# Designing a minibinder against a minor tail protein

The target, a minor tail protein or possibly one domain of it: MSLRSEDIPLIKQLEDVLVGELDRQYLDGEIESDSTGSAHFDAVDGEITGKPDWFKAVRAVVEALWEEEGR

The starting design, a 92-residue minibinder: MSRRLPRRERFRRIREAVENIPEEIFEELEELVEEILESIEEGDRERFFRALDRIAEIIEEELGIPAHLGEGGYYDVVAFLANMMVKIRRRR

Co-folded model of the target and the binder:
């Protein structure tokens, strides 16, 4: 069973929301350093070093989806 | 050596995996997604991470999605979650 072509714009929108929130956390200094002292987010590759706040990241995605549903 | 696929390729593979989830695994994942949504509404971070970690275990072990990439490895789990939420929305 395949996702339909009409779902792909919404899925891409949600990925953009995820990337944007992680980028915000990085720029605001909210990603906790890992054991090597590093914190980084590469928005192009979706690569993360350290501990972002994943609760906030998923909340941003969920809120974007709920907005699309008209809640 | 770690294998790190480009973000767009990882995301494409995640979409395909969500499309092909066996029904019994989908039912377990759907319950966990509901737990994620409730934990967000309640502000319950501990409940959130228990459910997220369980999702990560399932998708790695049953669907072959690399979910164990250290603390940064949740990106693909969250990408999977986003796709799941869209699929669940369609069924309703």
């Amino acid at each position: 069973m395949s996702l339909r072509s009409e779902d792909i714009p919404l899925i891409k929108q949600l990925e953009d929301v995820l990337v944007g929130e992680l980028d915000r956390q990085y720029l605001d200094g909210e990603i906790e350093s890992d054991s090597t002292g590093s914190a980084h987010f590469d928005a192009v590759d979706g690569e993360i070093t350290g501990k972002p706040d994943w609760f906030k990241a998923v909340r941003a995605v969920v809120e974007a989806l709920w907005e699309e549903e008209g809640r | 050596m770690s294998r790190r696929l480009p973000r767009r390729e990882r995301f494409r593979r995640i979409r395909e995996a969500v499309e092909n989830i066996p029904e019994e695994i989908f039912e377990e994942l759907e319950e966990l997604v509901e737990e994620i949504l409730e934990s967000i509404e309640e502000g319950d971070r501990e409940r959130f991470f228990r459910a997220l970690d369980r999702i990560a275990e399932i998708i790695e072990e049953e669907l072959g999605i690399p979910a164990h990439l250290g603390e940064g490895g949740y990106y693909d789990v969250v990408a999977f979650l986003a796709n799941m939420m869209v699929k669940i929305r369609r069924r309703r």

The site is a nonpolar face of the target's helices, including Ile11, Leu18, Trp54, Val58 and Val62. Strands and loops from Phe41 to Asp53 border one side, and Trp66 and Glu69 the other. The binder meets it with four helices.

Every structure and binding outcome here is a computational prediction, not a measured result. Each trial modifies the best design so far and is compared with it, and only improvements are carried forward.

## Around target Trp54 and Val58

Problem: Binder Phe48, in helix 3, lies against target Trp54, Phe55 and Val58. What does replacing phenylalanine 48 with proline do to target engagement?

Solution: Probably little, according to the prediction. Proline touches only target Phe55 and tends to disrupt helices, so the tolerance is surprising. Binder Ile40 and Phe49 gain contacts, which may compensate.

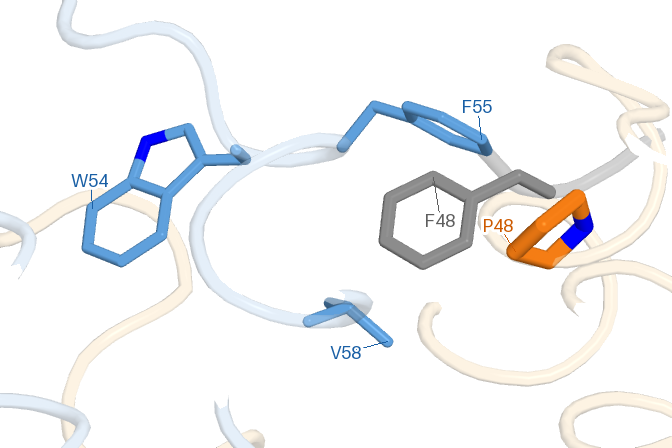
Phenylalanine 48 to proline beside target Trp54, Phe55 and Val58, with the old side chain gray, the new one orange and target residues blue. Dashes in these pictures mark polar contacts in a single prediction; a bond that most other predictions lack is treated as absent in the text.

Problem: Binder Val78, in helix 4, sits among target Leu18, Trp54 and Val58. Is the valine 78 to tryptophan variant a stronger binder?

Solution: No, it is predicted to be weaker. Tryptophan touches the same residues, while binder Leu81 loses target Val58. The large ring probably crowds a space that valine already fills.

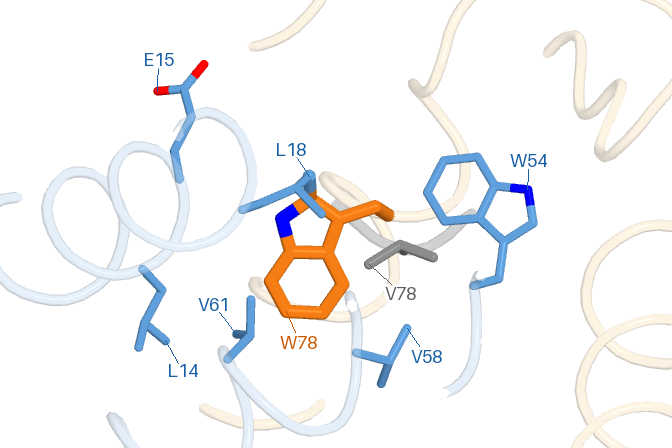
Valine 78 to tryptophan among target Leu18, Trp54 and Val58.

## The flanks of the site

Problem: Binder Leu37, in helix 2, rests on target Val62. Does changing leucine 37 to glutamate leave binding unchanged?

Solution: No, predicted binding goes up, and Glu37 is carried forward. It gives up Val62 and forms a hydrogen bond with target Trp66. A carboxylate can accept a bond from tryptophan's ring NH, which may be worth more here than a nonpolar contact.

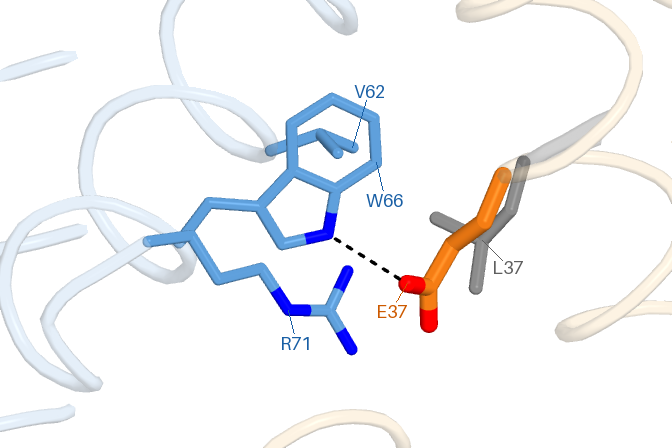
Leucine 37 to glutamate near target Val62 and Trp66.

Problem: Binder Glu37 bonds to target Trp66, Phe49 touches target Trp54, and Gly72 grazes target Ile48 and Trp54. How does engagement respond to glutamate 37 to aspartate, phenylalanine 49 to methionine and glycine 72 to lysine together?

Solution: It is expected to weaken. Lys72 gains a salt bridge to target Glu47, but the shorter Asp37 loses the hydrogen bond and Met49 finds no lasting contact. The losses may outweigh the gain, though no replacement is isolated.

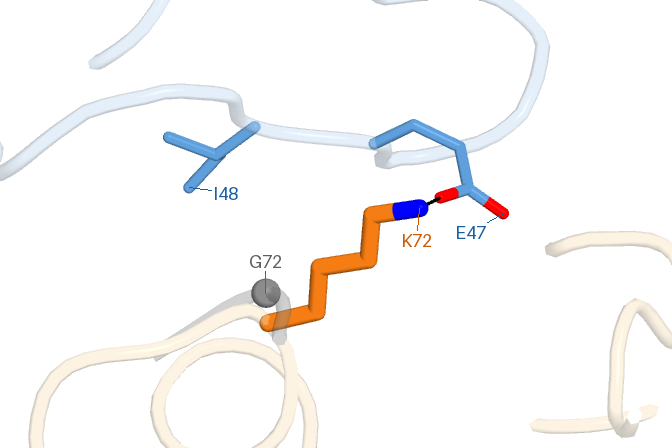
Glycine 72 to lysine beside target Glu47 and Ile48.

Problem: Binder Met85, in helix 4, covers target Val62 and Leu65. Does methionine 85 to lysine make a stronger binder?

Solution: No, the model predicts a weaker one. Lysine keeps only Leu65, and binder Arg89 loses its salt bridge to target Glu69. A charged tip probably suits this nonpolar patch poorly.

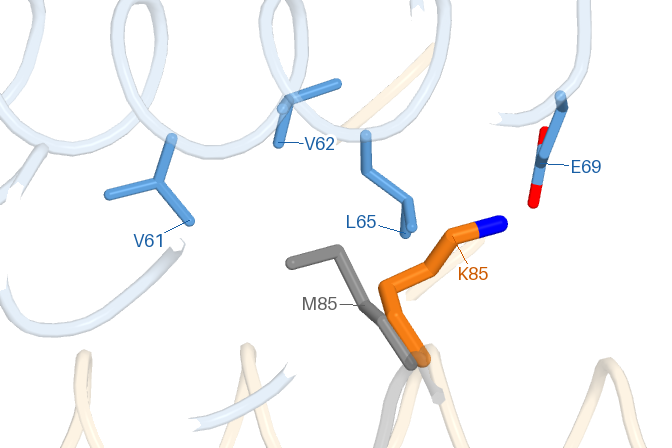
Methionine 85 to lysine near target Val62, Leu65 and Glu69.

## Helices 1 and 4 and their neighbours

Problem: Binder Arg7 touches target Val19 and Asp45 and bonds to the backbone of Ala43. Binder Glu41 touches target Trp66, and Arg89 meets target Leu65 and pairs with Glu69. Is binding unchanged by arginine 7 to isoleucine, glutamate 41 to aspartate and arginine 89 to lysine?

Solution: No, computed binding goes down. Ile7 meets target Phe41 and Gly46 without a hydrogen bond, Asp41 hardly reaches Trp66, and Lys89 touches Glu69 without a salt bridge. Lost polar bonds are a plausible cause, but the effects cannot be separated.

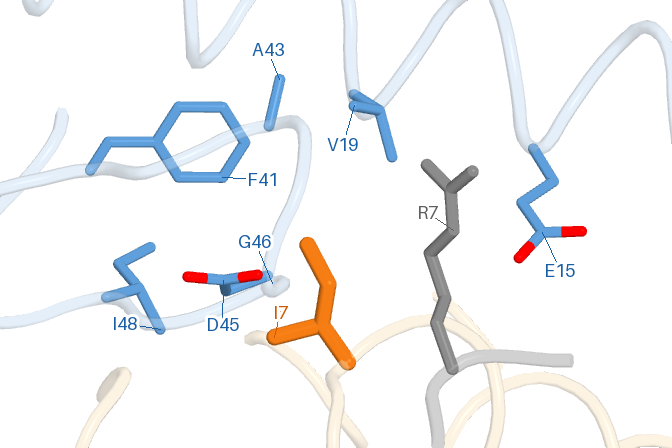
Arginine 7 to isoleucine near target Val19, Phe41, Ala43 and Gly46.

Problem: Binder Tyr75, in helix 4, occupies a pocket of target Leu18, Leu22, Phe41, Gly46, Ile48 and Trp54. What follows for engagement from tyrosine 75 to phenylalanine?

Solution: Predicted engagement is stronger, and Phe75 joins the best design so far. The ring keeps every contact and adds target Val19. Burying a hydroxyl costs its bonds to water, so this oily pocket likely prefers the plain ring.

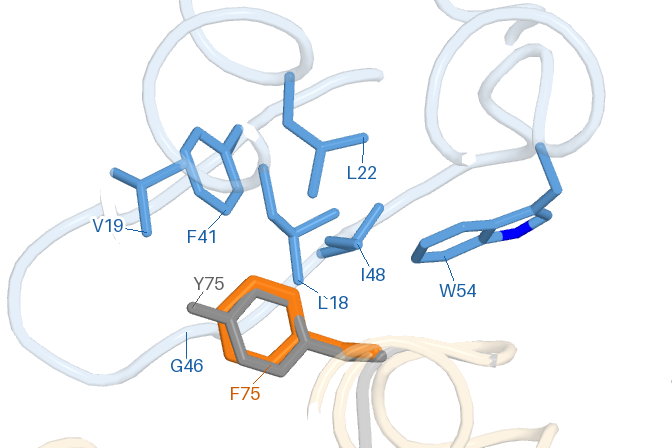
Tyrosine 75 to phenylalanine among target Leu18, Val19, Leu22, Phe41, Ile48 and Trp54.

Problem: Binder Arg15 touches target Ile11 and pairs with target Glu15, Phe49 touches target Trp54, and Arg90 pairs with target Asp7. Do arginine 15 to glutamate, phenylalanine 49 to leucine and arginine 90 to methionine give a stronger binder?

Solution: No, it is expected to bind about as well. The binder's new glutamate pairs with target Lys12 but sits near target Glu15. Leu49 and Met90 make no stable contacts, though removing Arg90 also removes a positive charge near target Arg4. Attraction and repulsion may roughly balance.

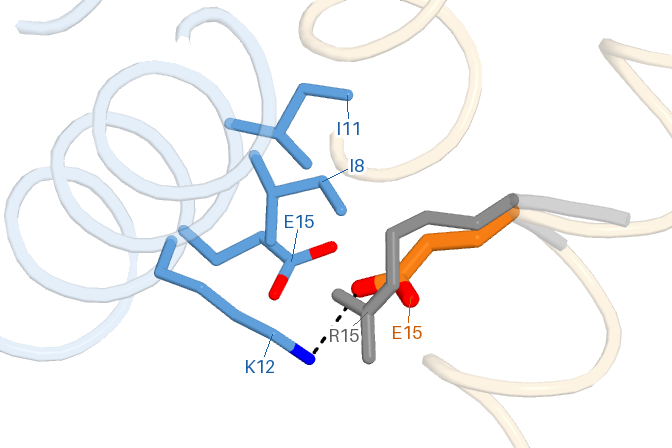
Arginine 15 to glutamate near target Ile11, Lys12 and Glu15.

## Beside the target's tryptophans

Problem: Binder Glu37 is hydrogen bonded to target Trp66. Does glutamate 37 to phenylalanine leave binding as it is?

Solution: No, predicted binding falls. The ring lies against target Val62 and Trp66 but cannot replace the hydrogen bond. As with the original leucine, nonpolar contact seems the poorer bargain here.

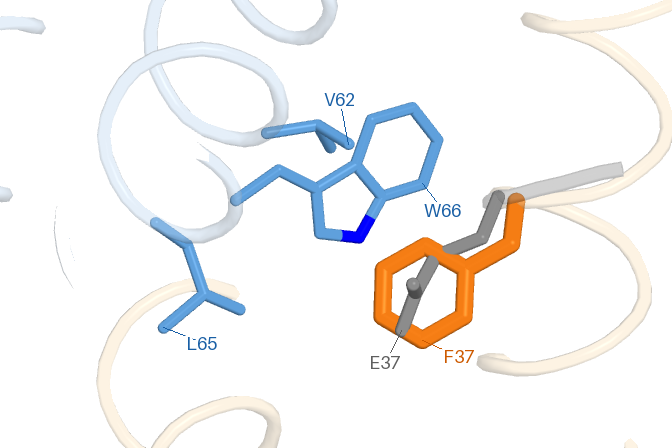
Glutamate 37 to phenylalanine beside target Val62, Leu65 and Trp66.

Problem: Binder Leu52, in helix 3, has no lasting target contact, Gly72 skims target Ile48 and Trp54, and Asn83 touches target Ile11. Predict the effect on engagement of leucine 52 to phenylalanine, glycine 72 to serine and asparagine 83 to threonine.

Solution: It is expected to strengthen, and all three are carried forward. Phe52 reaches target Trp54 and Val58, Ser72 hydrogen bonds to target Glu47 and the Ile48 backbone, and Thr83 stays on Ile11. Fuller packing and new polar bonds could both help, but neither can be singled out.

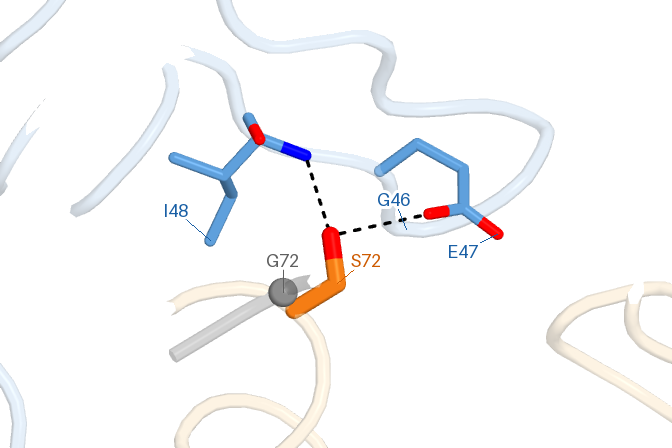
Glycine 72 to serine beside target Gly46, Glu47 and Ile48.

Problem: Binder Glu37 bonds to target Trp66, Phe75 fills the pocket between target Leu18 and Trp54, and Met85 covers target Val62 and Leu65. Is a variant with glutamate 37 to leucine, phenylalanine 75 to tyrosine and methionine 85 to alanine a stronger binder?

Solution: No, it is predicted to be far weaker. Leu37 trades the hydrogen bond for packing. Tyr75 bonds to target Glu15 but loses Phe41, Ile48 and Trp54, and Ala85 scarcely reaches Leu65. Two earlier gains are reversed and a nonpolar patch is uncovered, so the costs probably add up.

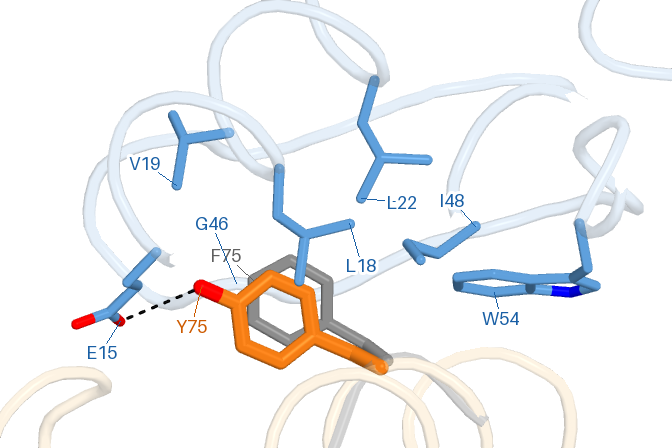
Phenylalanine 75 to tyrosine near target Glu15, Leu18, Ile48 and Trp54.

Problem: Binder Arg45, in helix 3, pairs with target Asp53 and touches Phe55. Does binding stay the same with arginine 45 to glutamate?

Solution: Yes, modelled binding is about the same. Glutamate keeps the Phe55 contact and loses the salt bridge. That pair may contribute little, as is common where water competes for the charges.

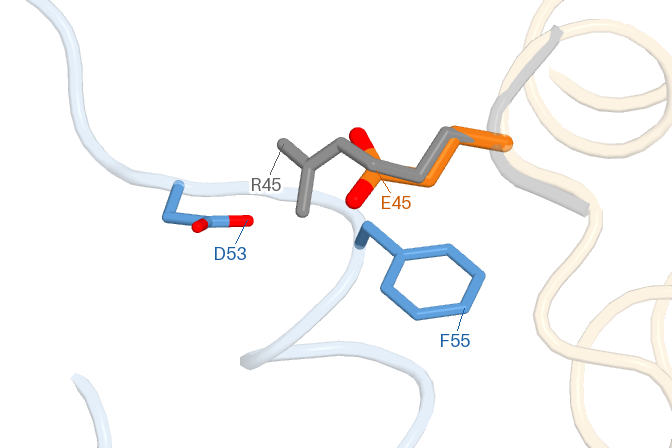
Arginine 45 to glutamate beside target Asp53 and Phe55.

## From the rim to the central face

Problem: Binder Arg7 bonds to the target's Ala43 backbone, Phe49 touches target Trp54 and Phe55, and Arg90 pairs with target Asp7. What happens to engagement with arginine 7 to phenylalanine, phenylalanine 49 to leucine and arginine 90 to alanine?

Solution: It is predicted to weaken. Phe7 spreads over target Val19, Phe41, Ala43, Gly46 and Ile48, but binder residues 7 and 10 lose their hydrogen bonds to the target backbone. Leu49 and Ala90 contribute little contact. Similar losses at 49 and 90 were tolerated earlier, which casts suspicion on position 7 without isolating it.

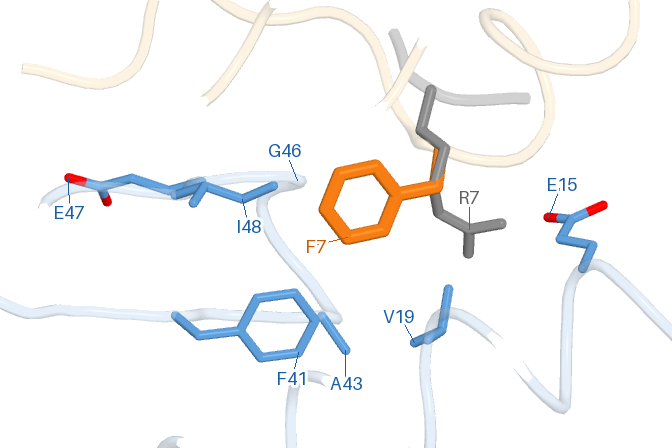
Arginine 7 to phenylalanine near target Val19, Phe41, Ala43 and Ile48.

Problem: Binder Glu71 touches target Ile48, Lys51 and Pro52 and bonds to Trp54. Binder Tyr74 also meets Trp54, and Ala79 brushes target Leu18. Do glutamate 71 to glutamine, tyrosine 74 to methionine and alanine 79 to valine strengthen binding?

Solution: No, predicted binding is about equal. Gln71 and Met74 preserve their predecessors' contacts, which likely explains the tolerance. Val79 reaches target Glu15 without evident benefit.

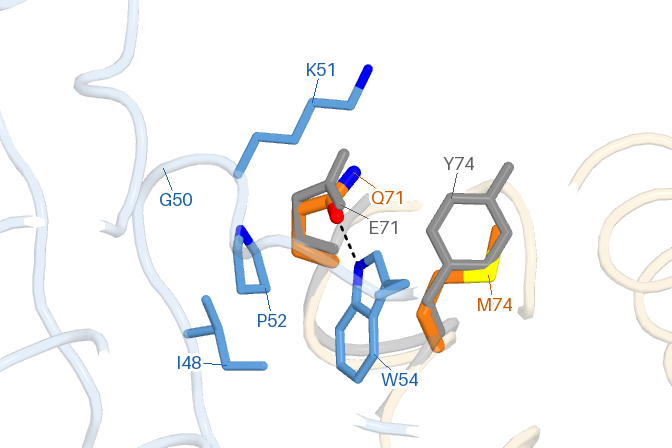
Glutamate 71 to glutamine and tyrosine 74 to methionine near target Ile48, Lys51, Pro52 and Trp54.

Problem: Binder Val78 nestles against target Leu18, Trp54 and Val58. Does valine 78 to leucine leave binding unchanged?

Solution: No, modelled binding drops. Leucine adds target Ala57, but binder Leu81 loses target Val58, just as with tryptophan. Even one extra carbon appears to crowd this spot.

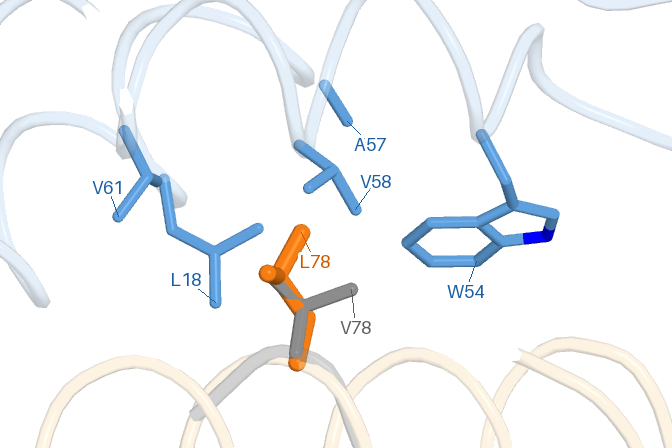
Valine 78 to leucine among target Leu18, Trp54, Ala57 and Val58.

Problem: Binder Arg4, in a loop, pairs with target Glu47, Arg7 bonds to the target's Ala43 backbone, and Arg45 pairs with target Asp53. Predict the consequence for engagement of arginine 4 to histidine, arginine 7 to serine and arginine 45 to isoleucine.

Solution: Little change is expected. Both salt bridges disappear, but His4 bonds to Glu47 through its backbone and Ile45 stays on target Phe55. Ser7 bonds to the backbone of target Ala43, Val44 and Gly46, suggesting that hydrogen bonding matters more than charge at position 7.

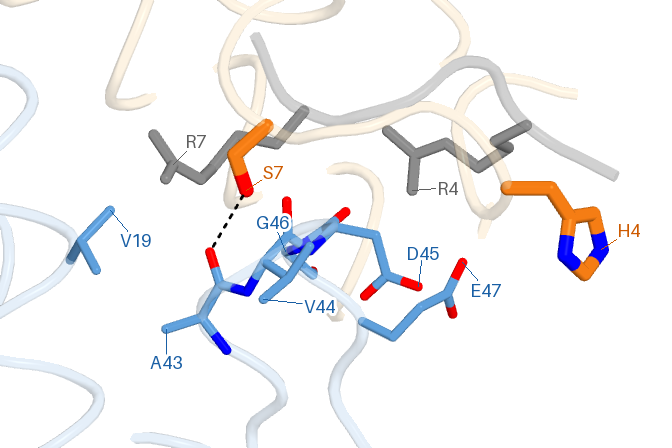
Arginine 7 to serine and arginine 4 to histidine beside the target stretch from Ala43 to Glu47.

## The whole interface

The best design overall carries Glu37, Phe52, Ser72, Phe75 and Thr83. It is predicted to bind far better than the starting design, and the model is confident in its interface.

Its sequence: MSRRLPRRERFRRIREAVENIPEEIFEELEELVEEIEESIEEGDRERFFRAFDRIAEIIEEELGIPAHLGESGYFDVVAFLATMMVKIRRRR

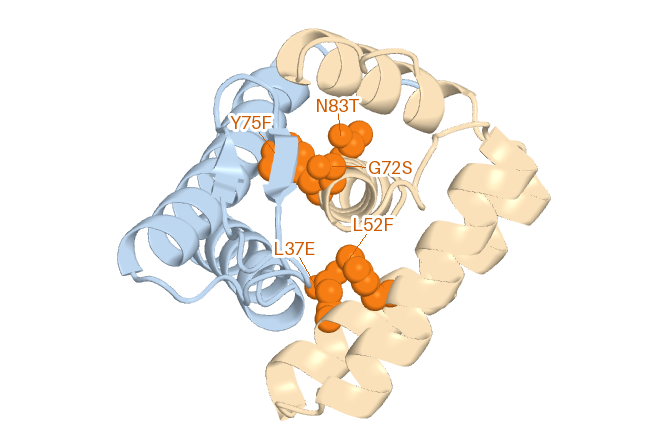
The final complex, with the target pale blue, the binder pale orange and side chains that differ from the start as orange spheres.

On the central face, the predictions favor closely fitted nonpolar binder residues: phenylalanine at 75 in the pocket between target Leu18 and Trp54, a compact valine at 78, and methionine at 85 over target Val62 and Leu65. At the edges they favor hydrogen bonds, from glutamate at 37 to target Trp66 and, less certainly, from a polar residue at 7 to the target backbone around Ala43. Binder Phe52, Ser72 and Thr83 are supported only as a set.

The predictions argue against extra bulk at binder position 78, a hydroxyl at 75, lysine at 85, and leucine or phenylalanine at 37. Nonpolar residues at 7 are also suspect. Position 45 tolerates charge reversal, and 48 accepts proline, so a visible contact need not be an important one.